Designing a minibinder against Endonuclease V

Target sequence: MHVKQIHPWNVSPREAMRIQNRLKTQVIGRDEFDPKSIRTVAGVDIGFRRDVAEAAIVVLEFPSMEIIDYLVEEKEVSFPYIPGLLSFRETPPLIAAFEKLKTEPDVIIVDGQGIAHPRRFGIASHLGLILDKPTVGCAKSRLYGRHREPGKKAGSIEYLYDRDEIIGAAVRTRDNVKYVYVSIGHKVSLDTAIKLVLECCRGYRLPEPTRQAHLIAGGARPPKKGAPGGTDQLTLW

Starting binder: MSKEEIVRYIEELETYAELIETAAQIFGTKAEDYLEDINSDYGVSDDELEEMLEKLRRILTALIRHIKQFVESAKEFLRKLQ

This is the structural model for those sequences.
């Protein structure tokens, strides 16, 4: 897909923080799409071996969670690990992968934070602005904010706060299993983000888009389904 | 030293203070999660856990406050030189 460069990437930590503070005002915290019209959801995963990033993207049909498309892209990275600036290290490999992606997703779930971040600009928000796409952060661990313990039943939520501001939610996706941290990225409301994450779960703690992206990053190469409504196995007889 | 150089020094101090604040906030979040995981695995008393969490919050609040107070003092000092 086509991706615009809206800021330089080879920047100092000072300039990176200026970019975050400027761009956070462009994050849209409401649905800029009809949630009932979602047909595809992408998940992303990124791993590192020294200075080489491995970015995986998977596109799933919604609501079936069947794999339509995926790819893996390797890219050398140079931005260092700096707390609160990790998206400057992690987003460039994902951009390279999205530029090669042929199936444009309706919504993207990112393993990381959106606005649940000290400057309200985590990787899900950063990627969402760059791609101009609805994005949801769904993280395995907390980065910032405080919450009460959500109930043990799947579907239980407790909001994540910075002082009086809601910045995300702790969401129980599977009974008696550690919850996940959901935050808006861009062009999505928090309520829609929570609902989407829960609707993408299939018996695991993590939603299928990010779970499948992790498996593909680890070497899985599942068969791809055609466009929504493919019935080839049922018609081969 | 020029006025422009003084402005640049103030901006540098503010940048480093913000980086320190960010790192302290993230450290606080991670430390809370790690202490809670340890308590879940090893069964420290709830009172001991809460005491450690309160100590952590107090230390980080004071650290951030002191750094911000110094930056404001430095800005006032540098403004008097203009």
């Amino acid at each position: 897909m086509h991706v615009k460069q809206i800021h330089p990437w080879n920047v100092s930590p000072r300039e990176a923080m200026r970019i975050q503070n400027r761009l956070k005002t462009q994050v849209i915290g409401r649905d800029e799409f009809d949630p009932k019209s979602i047909r595809t959801v992408a998940g992303v995963d990124i791993g590192f071996r020294r200075d080489v990033a491995e970015a995986a993207i998977v596109v799933l049909e919604f609501p079936s969670m069947e794999i339509i498309d995926y790819l893996v892209e390797e890219k050398e990275v140079s931005f260092p690990y700096i707390p609160g600036l990790l998206s400057f290290r992690e987003t460039p490999p994902l951009i390279a992968a999205f530029e090669k992606l042929k199936t444009e997703p309706d919504v993207i779930i990112v393993d990381g934070q959106g606005i649940a971040h000290p400057r309200r600009f985590g990787i899900a928000s950063h990627l969402g602005l760059i791609l101009d796409k609805p994005t949801v952060g769904c993280a395995k661990s907390r980065l910032y904010g405080r919450h009460r313990e959500p109930g043990k039943k799947a579907g239980s939520i407790e909001y994540l706060y910075d002082r009086d501001e809601i910045i995300g939610a702790a969401v129980r996706t599977r009974d008696n299993v550690k919850y996940v941290y959901v935050s808006i990225g861009h062009k999505v409301s928090l309520d829609t983000a929570i609902k989407l994450v829960l609707e993408c779960c299939r018996g695991y703690r993590l939603p299928e888009p990010t779970r499948q992206a992790h498996l593909i990053a680890g070497g899985a190469r599942p068969p791809k389904k055609g466009a929504p409504g493919g019935t080839d196995q049922l018609t081969l007889w | 030293m020029s006025k422009e150089e003084i402005v640049r020094y103030i901006e540098e101090l503010e940048t480093y203070a913000e980086l320190i604040e960010t790192a302290a906030q993230i450290f606080g979040t991670k430390a809370e999660d790690y202490l809670e995981d340890i308590n879940s695995d090893y069964g420290v008393s709830d009172d001991e856990l809460e005491e450690m969490l309160e100590k952590l919050r107090r230390i980080l609040t004071a650290l951030i406050r002191h750094i911000k107070q110094f930056v404001e003092s430095a800005k006032e000092f540098l403004r008097k030189l203009q």

Every structure and binding outcome here is predicted; none is measured.

Problem 1. In the binder's first helix, Glu11 forms a salt bridge with target Arg14, Ala23 grazes target Pro83, and Thr29 rests against target Arg142 and Leu143. Does p.Glu11Asp + p.Ala23Ile + p.Thr29Tyr loosen the binder's hold?

Solution. Yes, the predicted hold weakens, so the starting design remains the baseline, the best so far, on which each round builds. No reliable pose emerges, leaving the cause unclear.

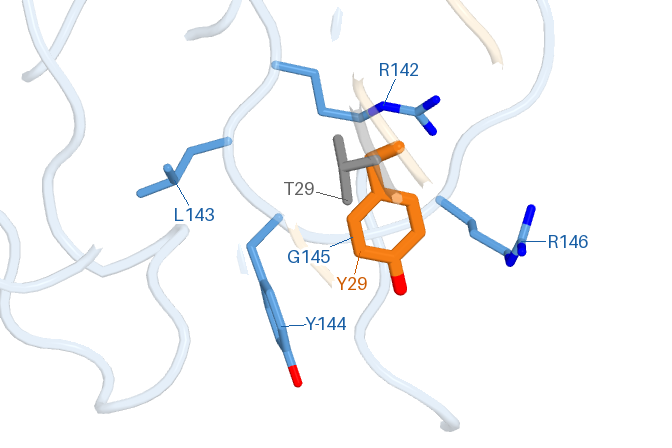
Binder p.Thr29Tyr is shown with the old side chain gray, the new orange, and target Arg142 through Arg146 blue. Only one of the repeated predictions is pictured each time, with dashes for its possible hydrogen bonds; some don't hold up in repeat predictions, and the text doesn't count them.

Problem 2. Along the same helix, Glu12 has no stable partner, Thr15 meets target Arg14, and Thr29 also hydrogen-bonds to target Leu143's backbone. Should p.Glu12Tyr + p.Thr15His + p.Thr29Leu be avoided?

Solution. Yes, predicted binding drops sharply. The pose is uncertain, but both rounds enlarge binder residue 29, perhaps crowding the target loop.

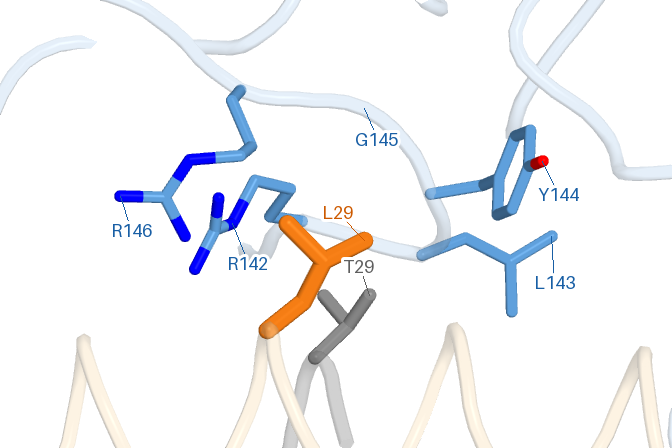
Binder p.Thr29Leu is overlaid on the earlier pose beside target Arg142 and Leu143.

Problem 3. The binder's first-helix Asp37 just reaches target Lys178. Would p.Asp37Thr likely compromise the hold?

Solution. Unlikely; the modelled hold is similar, and the baseline stays. Threonine finds no lasting contact, suggesting that the charge contributes little here.

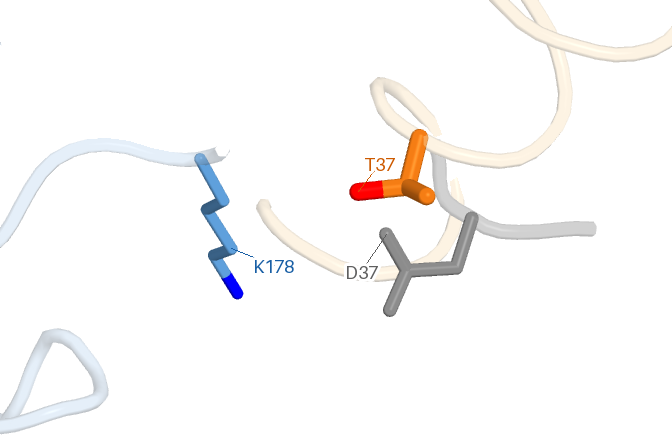
Binder p.Asp37Thr appears with target Lys178.

Problem 4. In the binder's first helix, Glu11 pairs with target Arg14, Glu18 touches target Met17, and Leu19 covers target Pro13 and Met17. Is p.Glu11Asp + p.Glu18Asp + p.Leu19Met a gain-of-affinity combination?

Solution. No, it reduces predicted affinity. The shorter acids may reach their partners poorly, but there is no dependable pose to check.

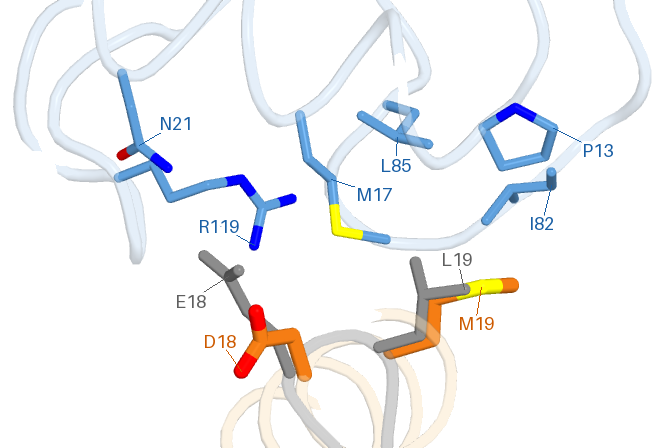
Binder p.Glu18Asp + p.Leu19Met appears with target Pro13, Met17 and Arg119.

Problem 5. Gly43, in the loop between the binder's helices, has no consistent target contact. If we make p.Gly43Asp, do we lose affinity?

Solution. No, predicted affinity rises greatly, and this becomes the baseline. Asp43 has no regular partner either. Elsewhere, binder Glu14 gains a salt bridge to target Arg14, while binder Asp33 loses one to target Arg142. The benefit seems indirect: replacing flexible glycine may steady the loop.

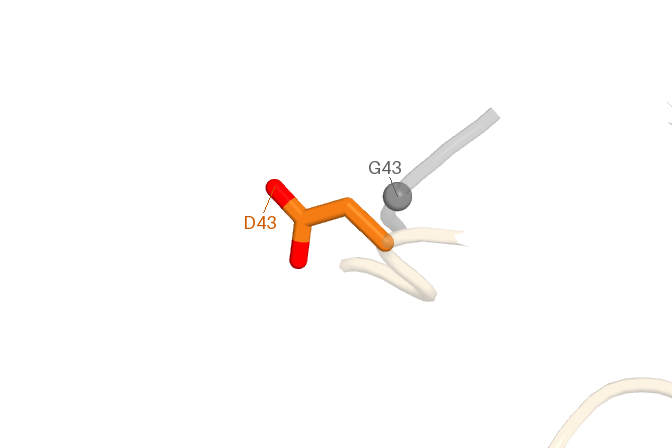
Binder p.Gly43Asp is shown with the old binder overlaid on the new pose.

Problem 6. Binder Leu19 covers target Pro13 and Met17, binder Tyr34 skims target Ser141, and the second helix's Ala62 nestles against target Tyr81 and Pro83. Does p.Leu19Met + p.Tyr34His + p.Ala62Gly reduce the hold?

Solution. Yes, the computed hold is much weaker. The pose shifts; Met19 keeps its partners, but His34 and Gly62 lose theirs. Glycine removes a packing methyl group and may also destabilize the helix.

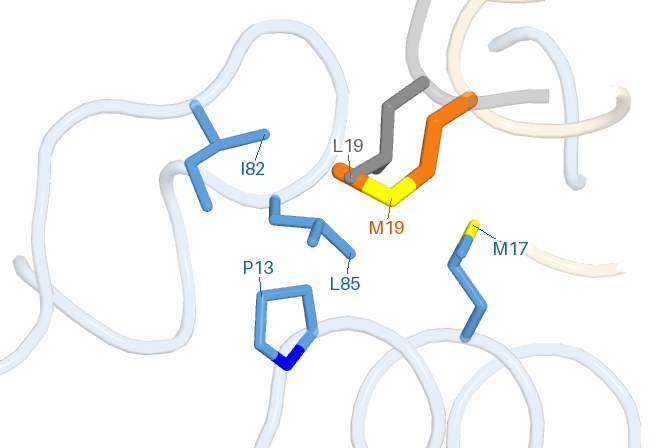
Binder p.Leu19Met appears with target Pro13, Met17, Ile82 and Leu85.

Problem 7. On the binder's first helix, Thr15 hydrogen-bonds to target Arg14, Ile26 sits among target Pro83, Pro118 and Leu143, and Tyr34 brushes target Ser141. Should p.Thr15Glu + p.Ile26Phe + p.Tyr34Ile be avoided?

Solution. Yes, modelled binding drops. Glu15 bonds to target Arg14's backbone, Phe26 additionally reaches target Gly84, and Ile34 disengages. Binder Thr22 loses its hydrogen bond to target Arg119, possibly because the bulky ring nudges the helix.

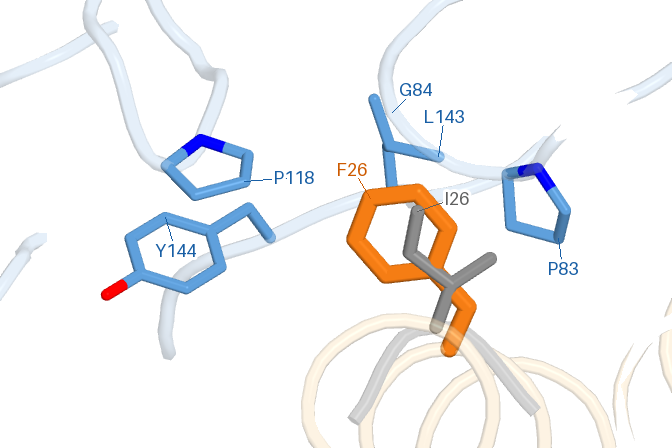
Binder p.Ile26Phe appears with target Pro83, Gly84, Pro118 and Leu143.

Problem 8. Binder Glu11 and Glu14 both form salt bridges with target Arg14, while binder Ala62 meets target Tyr81 and Pro83. Would p.Glu11Lys + p.Glu14Asn + p.Ala62His likely compromise the hold?

Solution. Yes, severely, according to the prediction. His62 retains its neighbors and bonds to target Tyr81's backbone, but both salt bridges vanish. Lys11 puts positive charge beside the target arginine, so repulsion plausibly contributes.

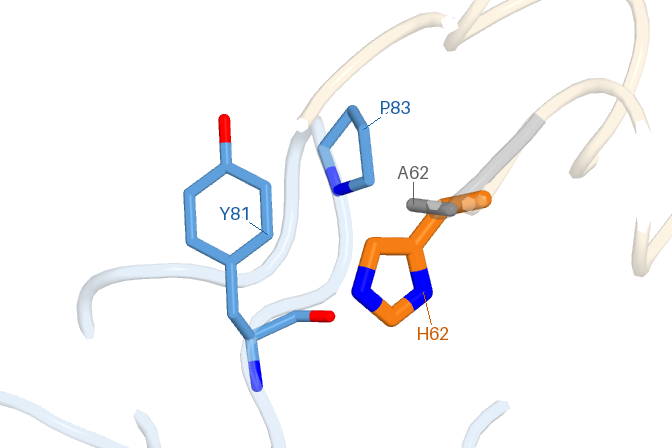
Binder p.Ala62His appears with target Tyr81 and Pro83.

Problem 9. Binder Gln25 leans on target Tyr144, and binder Ile26 on target Pro83, Pro118 and Leu143. The second helix's Arg58 touches target Tyr81, near target Arg89. Is p.Gln25Tyr + p.Ile26Leu + p.Arg58Ile a gain-of-affinity combination?

Solution. No, computed affinity falls steeply. Tyr25 and Ile58 keep their aromatic partners, and Tyr25 bonds to target Gly145's backbone, but Leu26 loses target Pro118. Binder Thr22 again loses its hydrogen bond, suggesting that isoleucine's shape matters at this nonpolar patch.

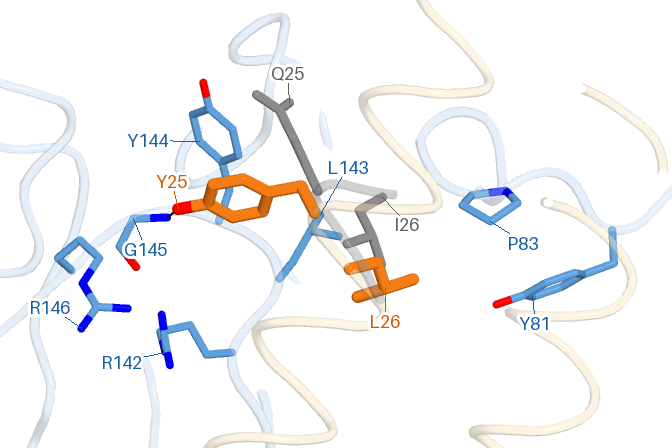
Binder p.Gln25Tyr + p.Ile26Leu appears with target Pro83, Leu143, Tyr144 and Gly145.

Problem 10. Binder Gln25 contacts target Tyr144, binder Glu32 pairs with target Arg142 and Arg146, and the second helix's Glu51 grazes target Lys140. If we make p.Gln25Leu + p.Glu32Gln + p.Glu51Arg, do we lose affinity?

Solution. No, predicted affinity is roughly kept, and the baseline stands. Leu25 and Gln32 make only faint contacts, and Arg51 none that persists. A new salt bridge from binder Glu36 to target Arg142 may compensate.

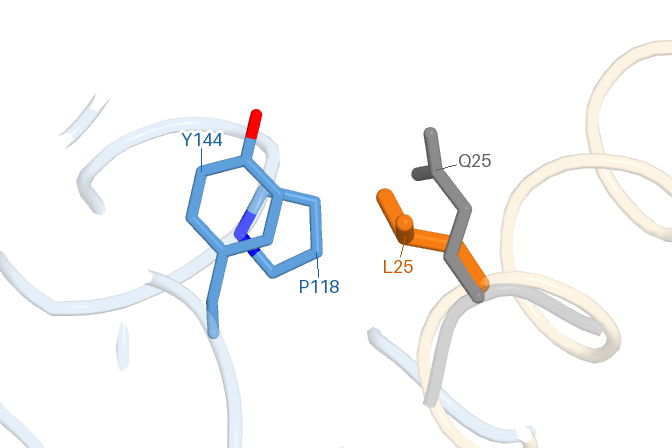
Binder p.Gln25Leu appears with target Pro118 and Tyr144.

Problem 11. In the binder's first helix, Gln25 meets target Tyr144, Thr29 meets target Arg142 and Leu143, and Glu36 skims target Tyr179. Does p.Gln25His + p.Thr29Ser + p.Glu36Asp weaken the hold?

Solution. No, the modelled hold hardly changes, and nothing is carried forward. Asp36 disengages, but His25 preserves the packing and Ser29 hydrogen-bonds to both of threonine's partners. A small polar residue apparently suits this target loop.

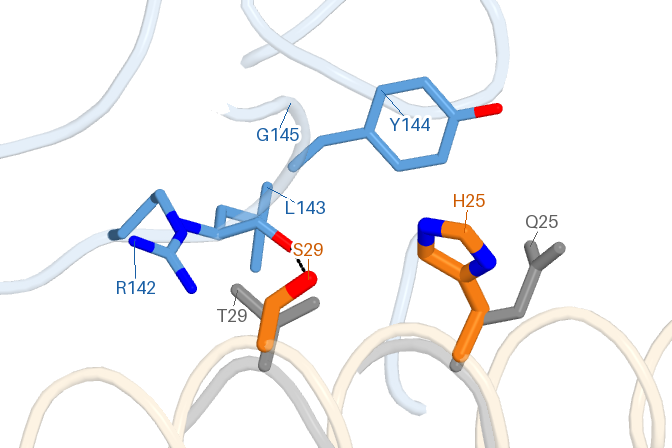
Binder p.Gln25His + p.Thr29Ser appears with target Arg142 through Gly145.

Problem 12. Binder Glu14 pairs with target Arg14. On the second helix, Lys55 and Arg58 lie near like charges, target Lys140 and Arg89 respectively. Should p.Glu14Gln + p.Lys55Asp + p.Arg58Ile be avoided?

Solution. Not necessarily; it is predicted to be neutral, leaving the baseline in place. Gln14 hydrogen-bonds to target Arg14, Asp55 brushes target Ser141, and Ile58 rests on target Tyr81. Reduced repulsion may offset the salt bridges lost by binder residues 14 and 18.

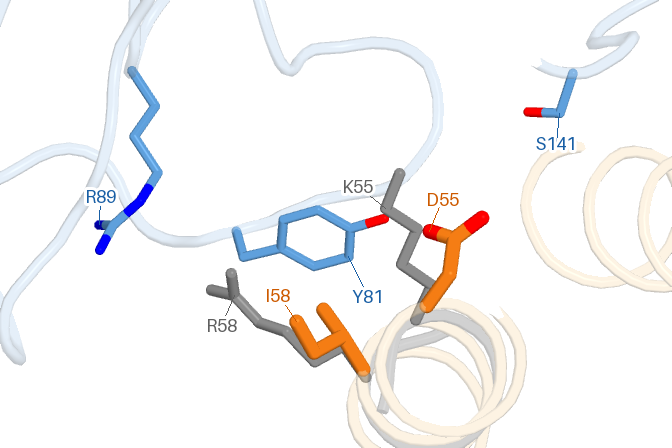
Binder p.Lys55Asp + p.Arg58Ile appears with target Tyr81, Arg89 and Ser141.

Problem 13. The binder's first-helix Arg8 lacks a stable partner, while its Lys55 and Arg58 still face target Lys140 and Arg89. Would p.Arg8Lys + p.Lys55Asp + p.Arg58Met likely compromise the hold?

Solution. Unlikely; the predicted hold tightens, and all three substitutions enter the baseline. Lys8 stays unengaged, Asp55 grazes target Tyr81 and Ser141, and Met58 lies against that tyrosine. Binder Tyr34 gains a hydrogen bond to target Ser141. Easing repulsion while keeping binder Glu14 may explain the gain, though no substitution is tested alone.

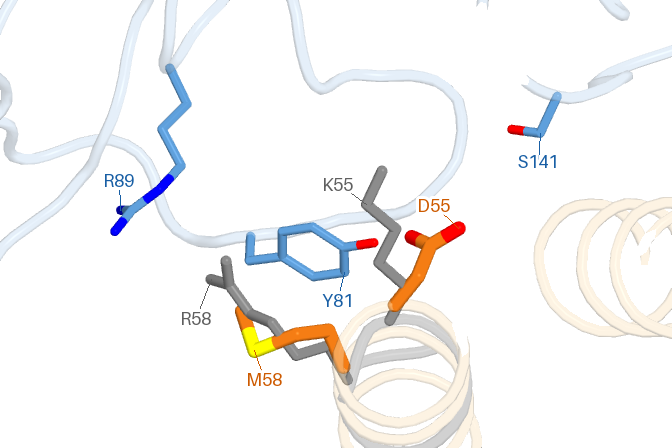
Binder p.Lys55Asp + p.Arg58Met appears with target Tyr81, Arg89 and Ser141.

Problem 14. Binder Glu18 touches target Met17 and pairs with target Arg119. Binder Glu51 skims target Lys140, and binder Asp55 skims target Tyr81 and Ser141. Is p.Glu18Gln + p.Glu51Trp + p.Asp55Phe a gain-of-affinity combination?

Solution. No, expected affinity is far lower. Gln18 keeps only its packing, Trp51 reaches target Phe48 and Tyr81, and Phe55 meets target Ile82 and Pro83. The pose shifts and bonds to target Arg14 break, so the rings may pull the binder out of alignment.

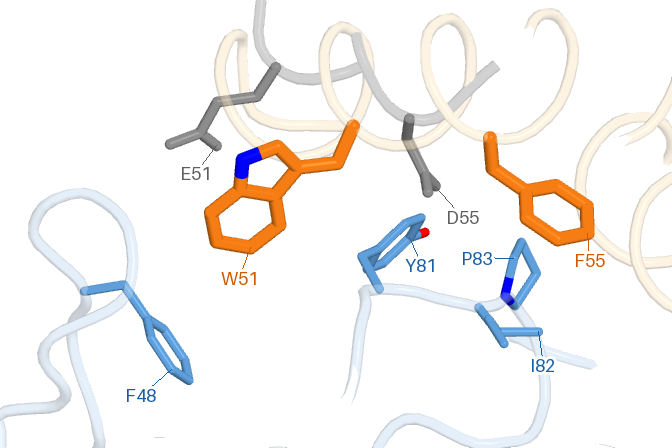
Binder p.Glu51Trp + p.Asp55Phe appears with target Phe48 and Tyr81 through Pro83, the old binder overlaid on the new pose.

Problem 15. Binder Asp37 now forms a salt bridge with target Lys178; binder Asn39 and Val71, one on each helix, have no regular contacts. If we make p.Asp37Thr + p.Asn39Gln + p.Val71Ile, do we lose affinity?

Solution. No, computed affinity is about level, and the baseline stays. Gln39 and Ile71 remain unengaged, while Thr37 hydrogen-bonds to the target lysine, perhaps an adequate replacement.

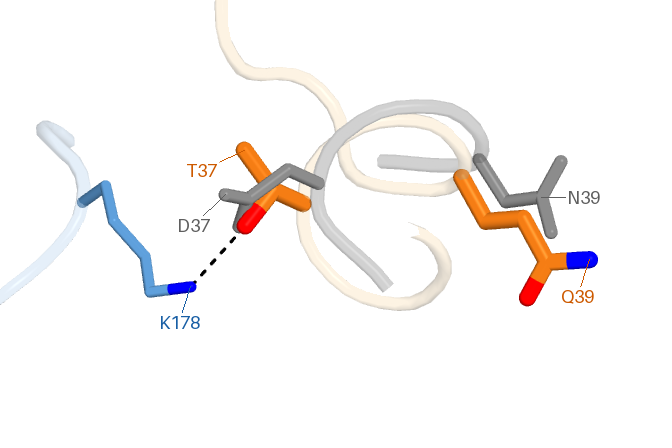
Binder p.Asp37Thr + p.Asn39Gln appears with target Lys178.

Problem 16. Binder Met58 lies against target Tyr81. Does p.Met58His reduce the hold?

Solution. No, the predicted hold is essentially unaffected, and methionine is retained. Histidine meets the same ring, suggesting that either side chain supplies enough packing.

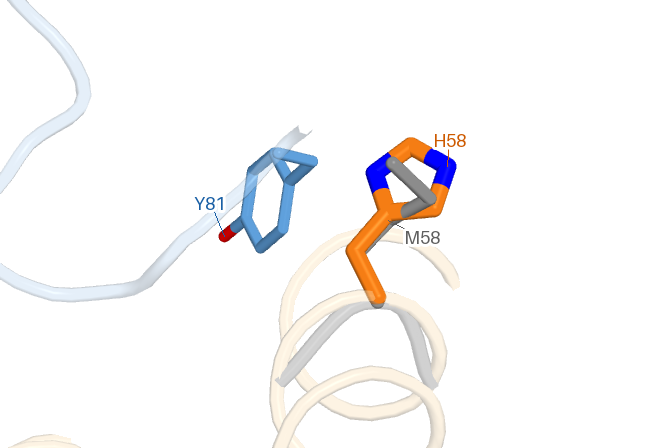
Binder p.Met58His appears with target Tyr81.

Problem 17. Binder Glu51 only brushes target Lys140. Should p.Glu51Leu be avoided?

Solution. Not necessarily; modelled binding is similar, and the baseline stands. Leucine has no lasting contact, so the original touch probably matters little.

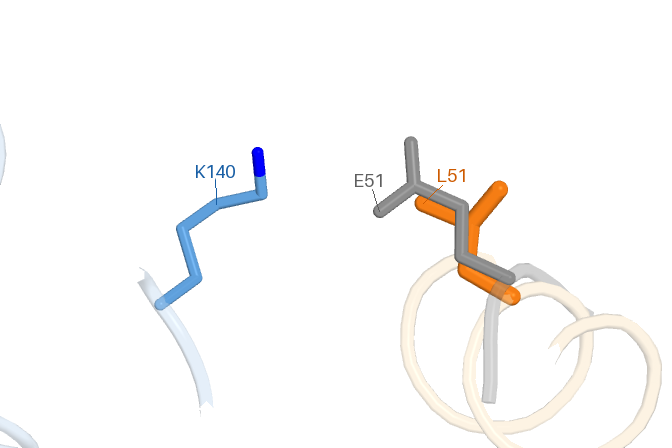
Binder p.Glu51Leu appears with target Lys140.

The best design carries p.Arg8Lys + p.Gly43Asp + p.Lys55Asp + p.Arg58Met and is predicted to bind far better than the start, with a confidently modelled interface.

Final binder: MSKEEIVKYIEELETYAELIETAAQIFGTKAEDYLEDINSDYDVSDDELEEMLEDLRMILTALIRHIKQFVESAKEFLRKLQ

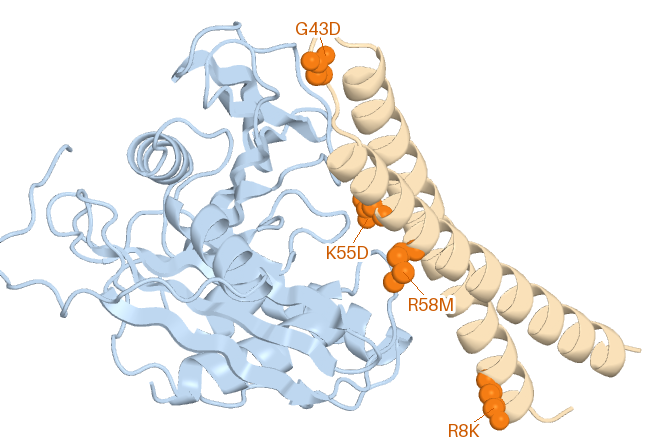
The final complex shows the target pale blue, the binder pale orange, and the substituted side chains as orange spheres.

The predictions favor a binder whose first helix carries most of the interface and offers acids to this positively charged surface: Glu11 and Glu14 for target Arg14, and Glu18 for target Arg119. Binder Glu32 and Asp37 also form salt bridges but seem more replaceable. Nonpolar binder Leu19 suits target Pro13 and Met17, and binder Ile26 suits target Pro83, Pro118 and Leu143. Nearby, the binder does best with Thr22's hydrogen bond intact and a small polar residue at 29.

Elsewhere on the binder, the predictions favor aspartate over glycine at loop position 43, with an uncharged residue at 58 and alanine at 62 against target Tyr81. They disfavor positive charge at 11, 55 and 58, added bulk at 26 or 29, and paired aromatic rings at 51 and 55, although these cautions all rest on combined substitutions.